The target, a bacterial DUF433 domain-containing protein: MASTALNLPSQLKQEAEEWANRQGISLDQFIVWAVAEKVGGLKQAIDDPRFPHVTYRRGAAGWPEPVLRGTGIRVQTIVVAHQIWRMDPSEIAADYDLTAEQVTNALAFYEAHRGEIEASLADEQTSEPVNHAI

The starting design, a 78-residue helical minibinder: MSERERRRLIRRLAARLARGEPEESIREAIREAARAYRDFSRSEVREELLEALMGFDPDDRREFMEAFLEIWEEVVSQ

The predicted pose of the binder on its target:
């Protein structure tokens, strides 16, 4: 896999190294983290106006994920209920204490953002820690 | 209570907590739901919670499962 060389101005590089050292991480790790935060922030700022009930919230991994506004319930949760558990939208609304508009909005968002949602579902399946000690 | 009914109840309660309702305000409802699992082992309860909460944010899921299992242990110790 090819890597990309970064030509940081020497003052910026020095300051970044100092901050990374304070946090006990390498400069490379600091840069990856900063880029991830910036990308996540840009995603947060771009709601799709076609889907007013959907916004982005940072999840456990620190990345913004689409959720139903005001609820904390992720769009992928609604997709799982609909596609895997075969619940119709009215059943989903009842189960999650949502309005029909919220559920329909989430399912429509999925159709327009299928790649994003399916990638999130696949990533969570491979990266979800096994929680044995509660 | 059927498996579907138990899981539906779990999802309703977890959504209330994820929405920001104080845990104290839902503790009695959690206790009632936990009674449906009185005859389950701890590992069986944990598996049911993981299945019911598939797709939930992992932090929200963890918070709810900790509260549920704590209350369930109180229920089965009676």
């Amino acid at each position: 896999m090819a890597s990309t060389a970064l030509n940081l101005p020497s003052q910026l590089k020095q300051e970044a190294e100092e901050w990374a050292n304070r946090q006990g991480i390498s400069l490379d790790q600091f840069i990856v983290w900063a880029v991830a935060e910036k990308v996540g922030g840009l995603k947060q700022a771009i709601d799709d106006p076609r889907f007013p009930h959907v916004t982005y919230r940072r999840g456990a991994a620190g990345w913004p994920e689409p959720v139903l506004r005001g609820t904390g319930i992720r769009v992928q949760t609604i997709v799982v209920a609909h596609q895997i558990w075969r619940m119709d939208p009215s059943e989903i609304a009842a189960d999650y204490d949502l309005t029909a508009e919220q559920v329909t909005n989430a399912l429509a968002f999925y159709e327009a953002h299928r790649g994003e949602i399916e990638a999130s579902l696949a990533d969570e399946q491979t990266s979800e820690p096994v929680n044995h000690a509660i | 209570m059927s498996e579907r009914e138990r899981r539906r109840l779990i999802r309703r309660l977890a959504a209330r907590l994820a929405r920001g309702e104080p845990e104290e305000s839902i503790r009695e409802a959690i206790r009632e739901a936990a009674r449906a699992y009185r005859d389950f082992s701890r590992s069986e309860v944990r598996e049911e919670l993981l299945e019911a909460l598939m797709g939930f944010d992992p932090d929200d899921r963890r918070e709810f499962m900790e509260a549920f299992l704590e209350i369930w242990e109180e229920v089965v110790s009676q």

The site on the target combines a hydrophobic patch (I73, V80, W85, M87 and Y96) with an acidic edge (E91, D95 and D97). It also takes in the loop from G70 to R74, the turn around A60 and the C-terminal stretch from E124 to I134. Every structure and outcome here reflects how a structure prediction model saw the interface, and none was measured in a laboratory.

## Variant 1: positions 58 and 62

Swapping P58→H and R62→Q in the binder's fourth helix left the ranking about where it was. Neither the start nor this variant could be placed reliably on the target, so there were no contacts from which to judge the loss of a rigid proline and a positive charge. The start remained the running best.

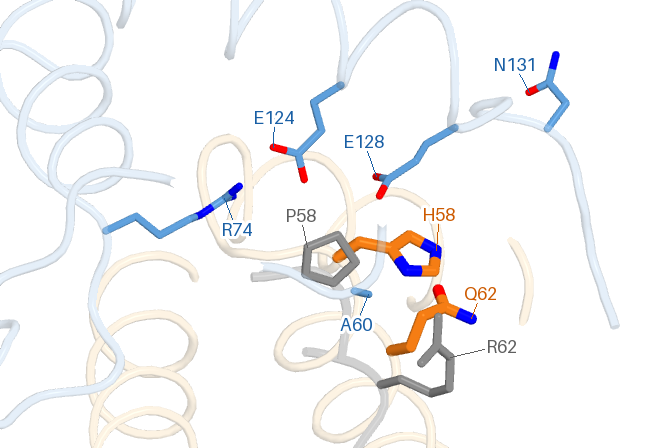
P58→H and R62→Q, with old side chains in gray, new ones in orange and target A60, R74, E124, E128 and N131 in blue. Here and below, any dashes link polar atoms that lie close in one sampled model; the text follows the consensus of the predictions, so the two can differ.

## Variant 2: positions 8 and 18

With R8→L and A18→R in helix 1, the design ranked worse than the start. The pair moved a positive charge along the helix and put a long side chain where a methyl group had been. The docking stayed uncertain and offered no explanation, and neither swap was kept.

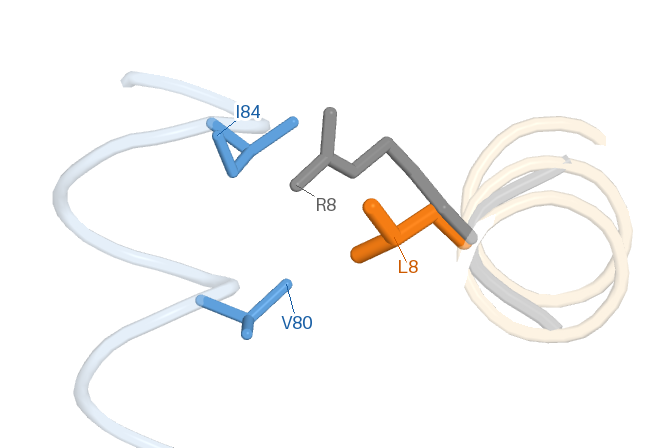
R8→L near target V80 and I84, with the old binder laid onto the new pose.

## Variant 3: positions 46 and 55

R46→N in helix 3 and G55→S in the following loop were together predicted to be harmful. Serine allows fewer backbone conformations than glycine and may have constrained the loop, but without a dependable pose that was only a guess. Both swaps were dropped.

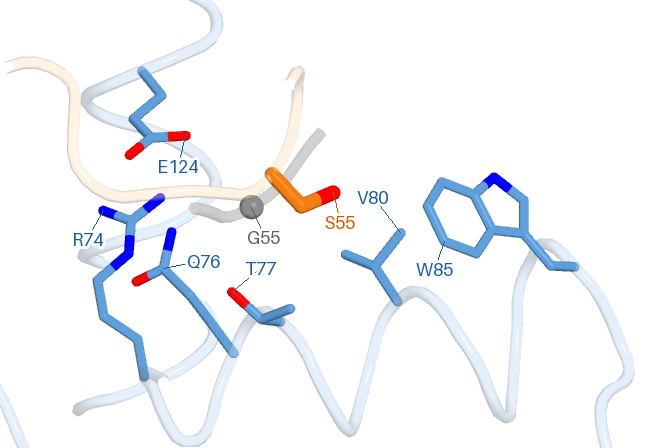
G55→S with target R74, Q76, T77, V80, W85 and E124.

## Variant 4: positions 19 and 56

Combining R19→T in helix 1 with F56→V in the loop gave a poorer predicted binder. Both swaps replaced large side chains with short, branched ones, though the placement was again too uncertain to say what had been lost. The start stayed in place.

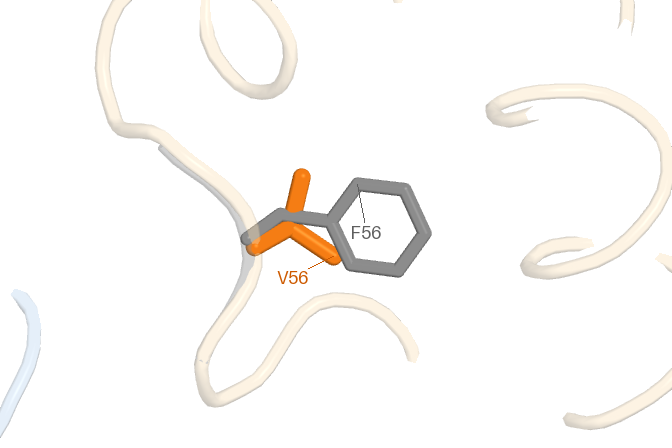
F56→V, with the old binder laid onto the new pose and no target residue near enough to draw.

## Variant 5: positions 43 and 52

The helix 3 swaps S43→E and A52→N ranked far better than the start. The binder now settled into a definite pose, with N52 against the indole of target W85, while E43 made no consistent contact with the target.

Asparagine may have reached the tryptophan more easily than alanine, and glutamate may have helped indirectly by favoring the helix. Their contributions could not be separated, and both went into the new running best.

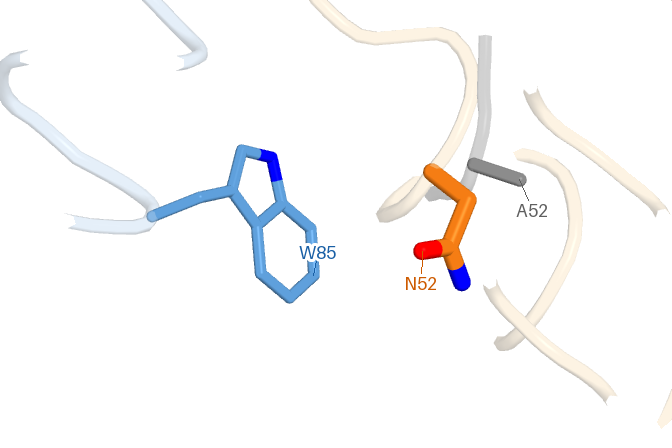
A52→N beside target W85.

## Variant 6: positions 8 and 11

R8→A and R11→V, both in helix 1, were predicted to be helpful as a pair. Each arginine had formed a salt bridge with target D95, and R11 had also lain against target M87 and Y96. Afterwards A8 only grazed D95, V11 kept the contact with Y96, and binder N52 eased away from target W85.

These losses did not explain the gain. Thinning a crowded row of arginines might have reduced repulsion within the helix. Both swaps were carried forward.

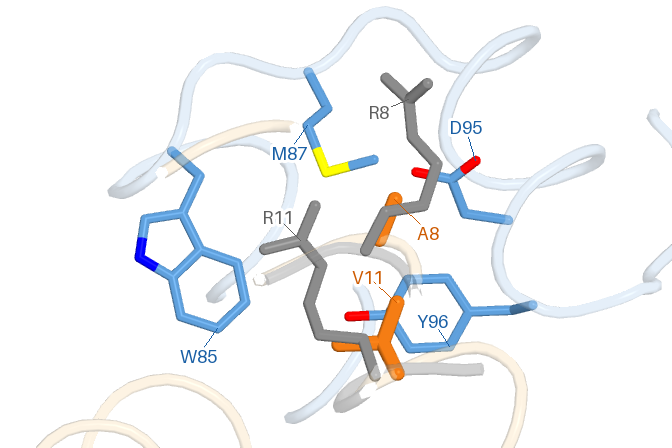
R11→V and R8→A with target W85, M87, D95 and Y96.

## Variant 7: positions 7 and 18

The next helix 1 pair, R7→H and A18→N, ranked far worse than the running best. R7 had rested on target W85, and A18 had sat at the edge of the target's T71–I73 loop. The variant no longer had a reliable pose. Histidine may have lacked arginine's reach, or asparagine may have fitted poorly beside the loop. Neither was retained.

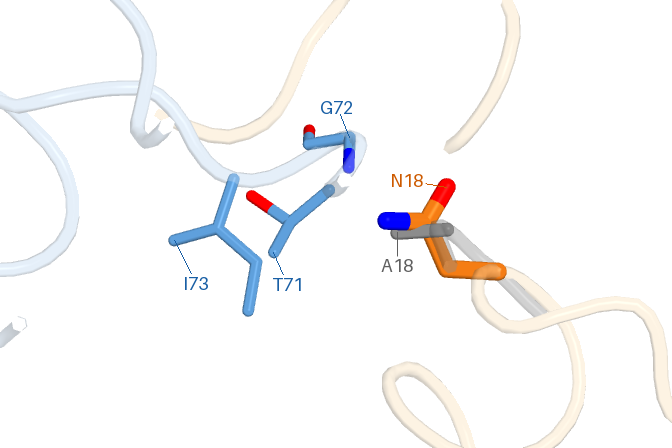
A18→N beside target T71, G72 and I73.

## Variant 8: positions 11 and 52

V11→R in helix 1 and N52→Y in helix 3 produced a far better predicted binder. Where valine had touched only target Y96, R11 lay against target W85, D95 and Y96, forming a salt bridge with D95 and a hydrogen bond with Y96. Y52 packed against W85, which asparagine had only brushed.

Nearby, binder R7 gained contact with target M87 and a salt bridge to D95. Binder R12 traded its D95 bridge for a hydrogen bond to the backbone of target A94, and binder R19 lost its hydrogen bonds to the target backbone at Y96 and D97.

Arginine's long stem and charged tip plausibly suited a place where aromatic rings meet an acid, while tyrosine offered the tryptophan a broad surface. Neither swap could take sole credit, and both entered the running best.

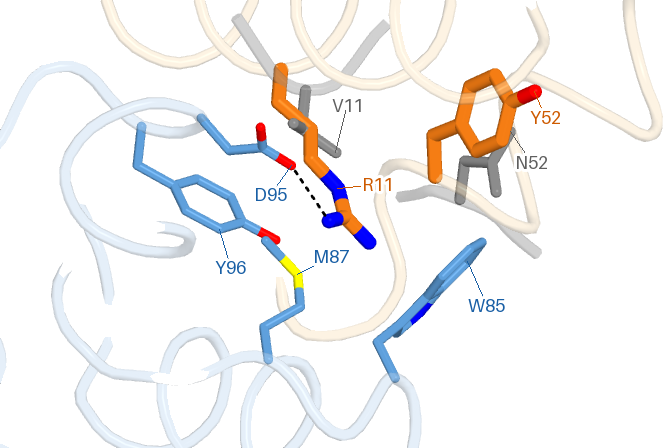
V11→R and N52→Y with target W85, M87, D95 and Y96.

## Variant 9: positions 19 and 50

R19→N in helix 1 and L50→N in helix 3 were predicted to be harmless. N19 stayed against target T71 but gave up a backbone hydrogen bond to it and a salt bridge to target D97, bonding instead to the backbone of target G72. L50 had only skimmed target N131 and H132, and N50 made no lasting contact. The lost interactions seemed dispensable or compensated, and the running best was unchanged.

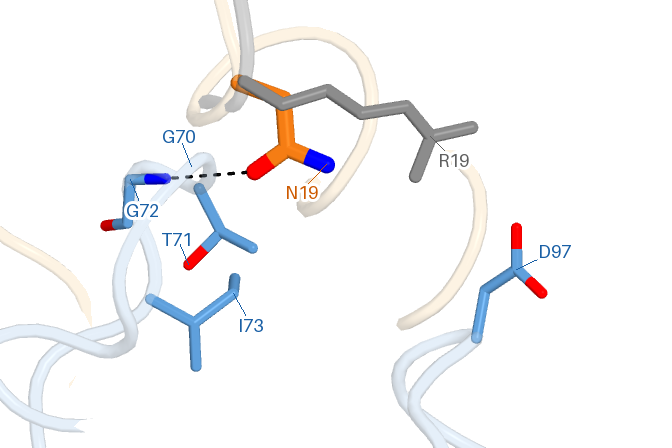
R19→N with target G70, T71, G72, I73 and D97.

## Variant 10: positions 7 and 56

Together, R7→K in helix 1 and F56→L in the loop were predicted to destabilize the complex greatly. R7 had spanned target W85 and M87 while pairing with D95. F56 had nestled among target I73, T77 and Y96, its backbone hydrogen-bonded to target R74.

Although charge and hydrophobic character were conserved, no dependable pose survived. The flat guanidinium, the aromatic ring or both may have been needed for their shape. The pair was discarded.

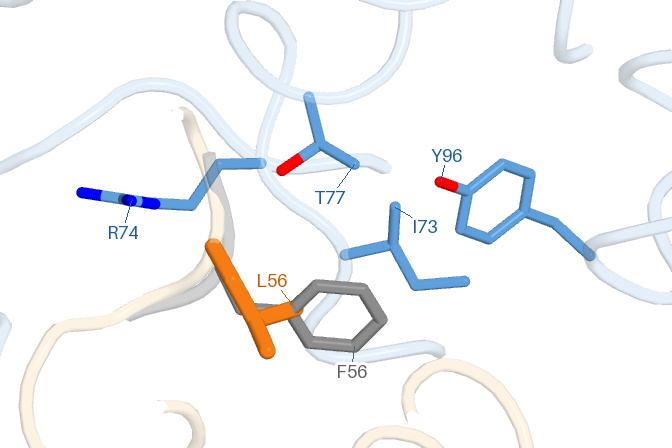
F56→L among target I73, R74, T77 and Y96.

## Variant 11: positions 18 and 46

A18→R in helix 1 with R46→H in helix 3 ranked far worse and was not kept. A18 had fitted against target G72, while R46 had lain along target H132 and hydrogen-bonded to the backbone of H132 and I134. The binder's placement became uncertain. Arginine may have crowded the target loop, and histidine may have been too short to reach the target's C-terminus.

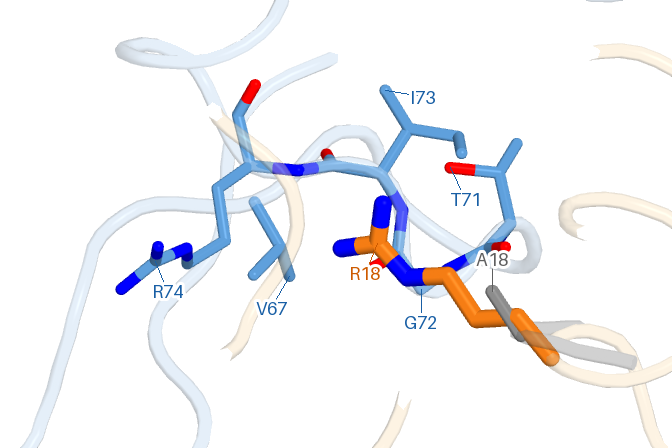
A18→R near target V67 and T71 to R74, with the variant laid onto the earlier design's pose.

## Variant 12: positions 11 and 61

A much poorer predicted binder came from R11→T in helix 1 and R61→M in helix 4. T11 kept only a glancing contact with target Y96, losing W85 and D95. M61 touched target V130, whereas R61 had formed a salt bridge with target E128.

Binder R7 also let go of target M87 and D95, as binder R12 took up D95 and binder A15 met Y96. Disruption around position 11 was a plausible cause, perhaps compounded by threonine's low helix preference, but it was not isolated. The running best stood.

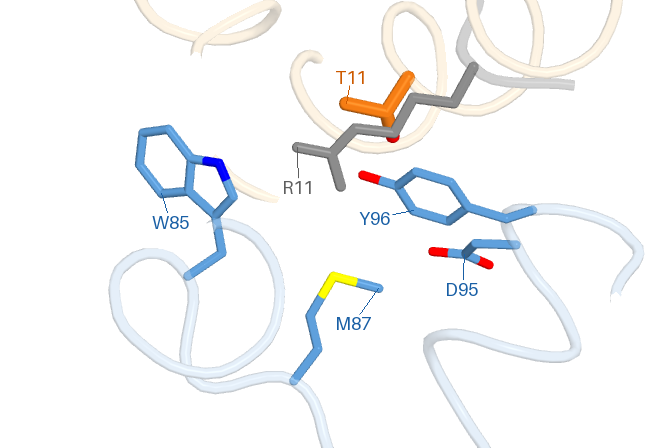
R11→T with target W85, M87, D95 and Y96.

## Variant 13: positions 8 and 61

A8→R in helix 1 and R61→A in helix 4 made little difference to the ranking. R8 lay against target A94 and D95 and regained its salt bridge to D95, A61 lost the bridge to target E128, and binder A15 met target Y96. Either the changes cancelled or neither bridge mattered much. The running best kept A8 and R61.

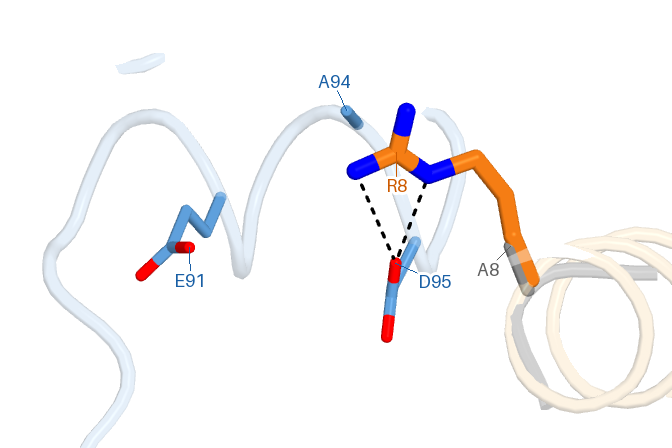
A8→R beside target E91, A94 and D95.

## Variant 14: positions 55 and 59

G55→L in the loop and D59→E in helix 4 were predicted to be very harmful. The backbone of G55 had hydrogen-bonded to target R74 and T77, and D59 had rested on target A60. The variant could not be docked with confidence and was set aside. Glycine probably allowed a close approach that leucine obstructed, although the longer acid could have contributed.

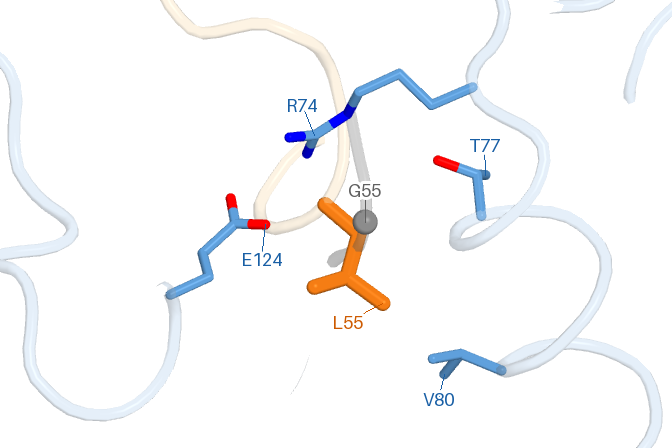
G55→L with target R74, T77, V80 and E124.

## Variant 15: positions 11 and 18

With R11→V and A18→N in helix 1, the design ranked far worse. V11 still touched target Y96 but lost the hydrogen bond to it, along with the contacts to target W85 and D95. N18 only brushed target T71 to I73, where alanine had sat against G72. Binder R7 again released target M87 and D95, R12 exchanged its backbone hydrogen bond with D95 for a salt bridge, and binder A15 met Y96.

Valine had been part of an improvement in variant 6, so its cost may depend on its surroundings, or N18 may have done much of the damage. Neither swap was carried forward.

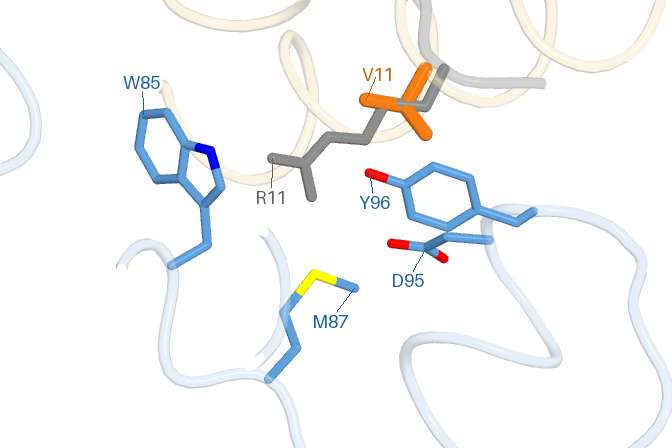
R11→V with target W85, M87, D95 and Y96.

## Variant 16: positions 3 and 51

E3→D in helix 1 and E51→Q in helix 3 ranked about level with the running best and did not replace it. Position 3 had no persistent target contact with either acid. Q51 lay against target W85 as E51 had, suggesting that this contact did not need a charge. Binder A15 also met target Y96, without evident benefit.

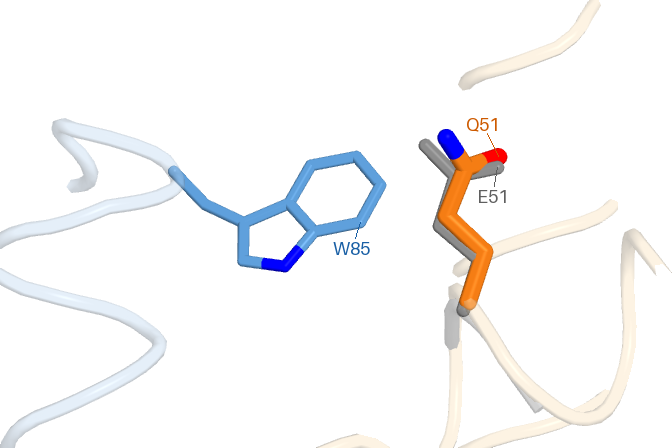
E51→Q beside target W85.

## Variant 17: positions 8 and 55

Pairing A8→R in helix 1 with G55→L in the loop was predicted to destabilize the complex severely. A8 had scarcely reached target D95, while G55 had bonded through its backbone to target R74 and T77. No reliable pose remained, and the variant was dropped. Since R8 had been tolerated in variant 13 and both L55 variants lost their pose, leucine was the likelier cause.

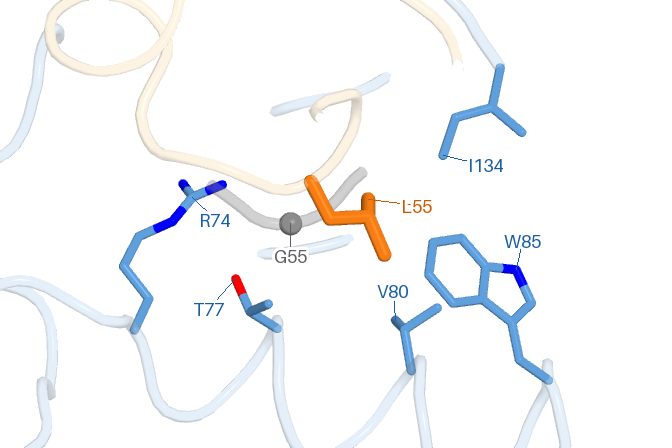
G55→L with target R74, T77, V80, W85 and I134.

## The overall best and what the target favors

Variant 8 was the overall best, ranking far better than the start and giving a confidently predicted interface. It differed from the start by R8→A, S43→E and A52→Y.

Its sequence: MSERERRALIRRLAARLARGEPEESIREAIREAARAYRDFSREEVREELLEYLMGFDPDDRREFMEAFLEIWEEVVSQ

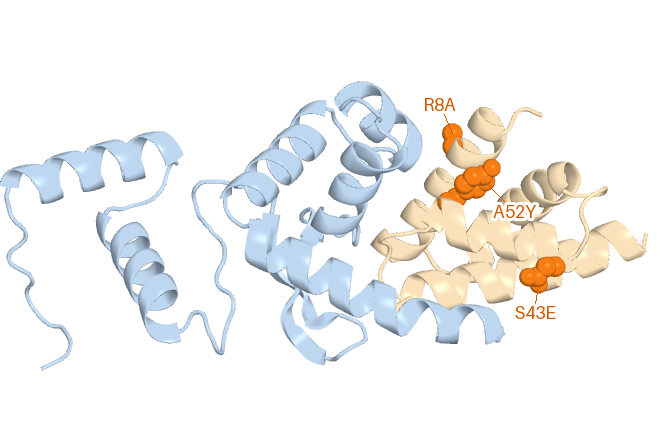
The whole final complex, with the target in pale blue, the binder in pale orange and side chains that differ from the start as orange spheres.

The predictions favored arginines at binder positions 7 and 11, where they could lie on the target's W85, M87 and Y96 patch while pairing with D95, together with an aromatic side chain at 52 against W85. In the binder's loop they favored glycine at 55, its backbone bonded to target R74 and T77, and phenylalanine at 56 among target I73, T77 and Y96. A small alanine at 18 fitted against target G72, and a long arginine at 46 reached the target's C-terminal backbone. Because the swaps came in pairs, each of these preferences remains an inference.

Binder positions 3, 8, 19, 50, 51 and 61 accepted at least some substitutions, and salt bridges alone were a poor guide to rank. The changes to avoid, as modelled, were added bulk at 18 or 55 and shorter replacements for R7, R46 or F56, or for R11 once Y52 was present, even where charge or hydrophobic character was preserved.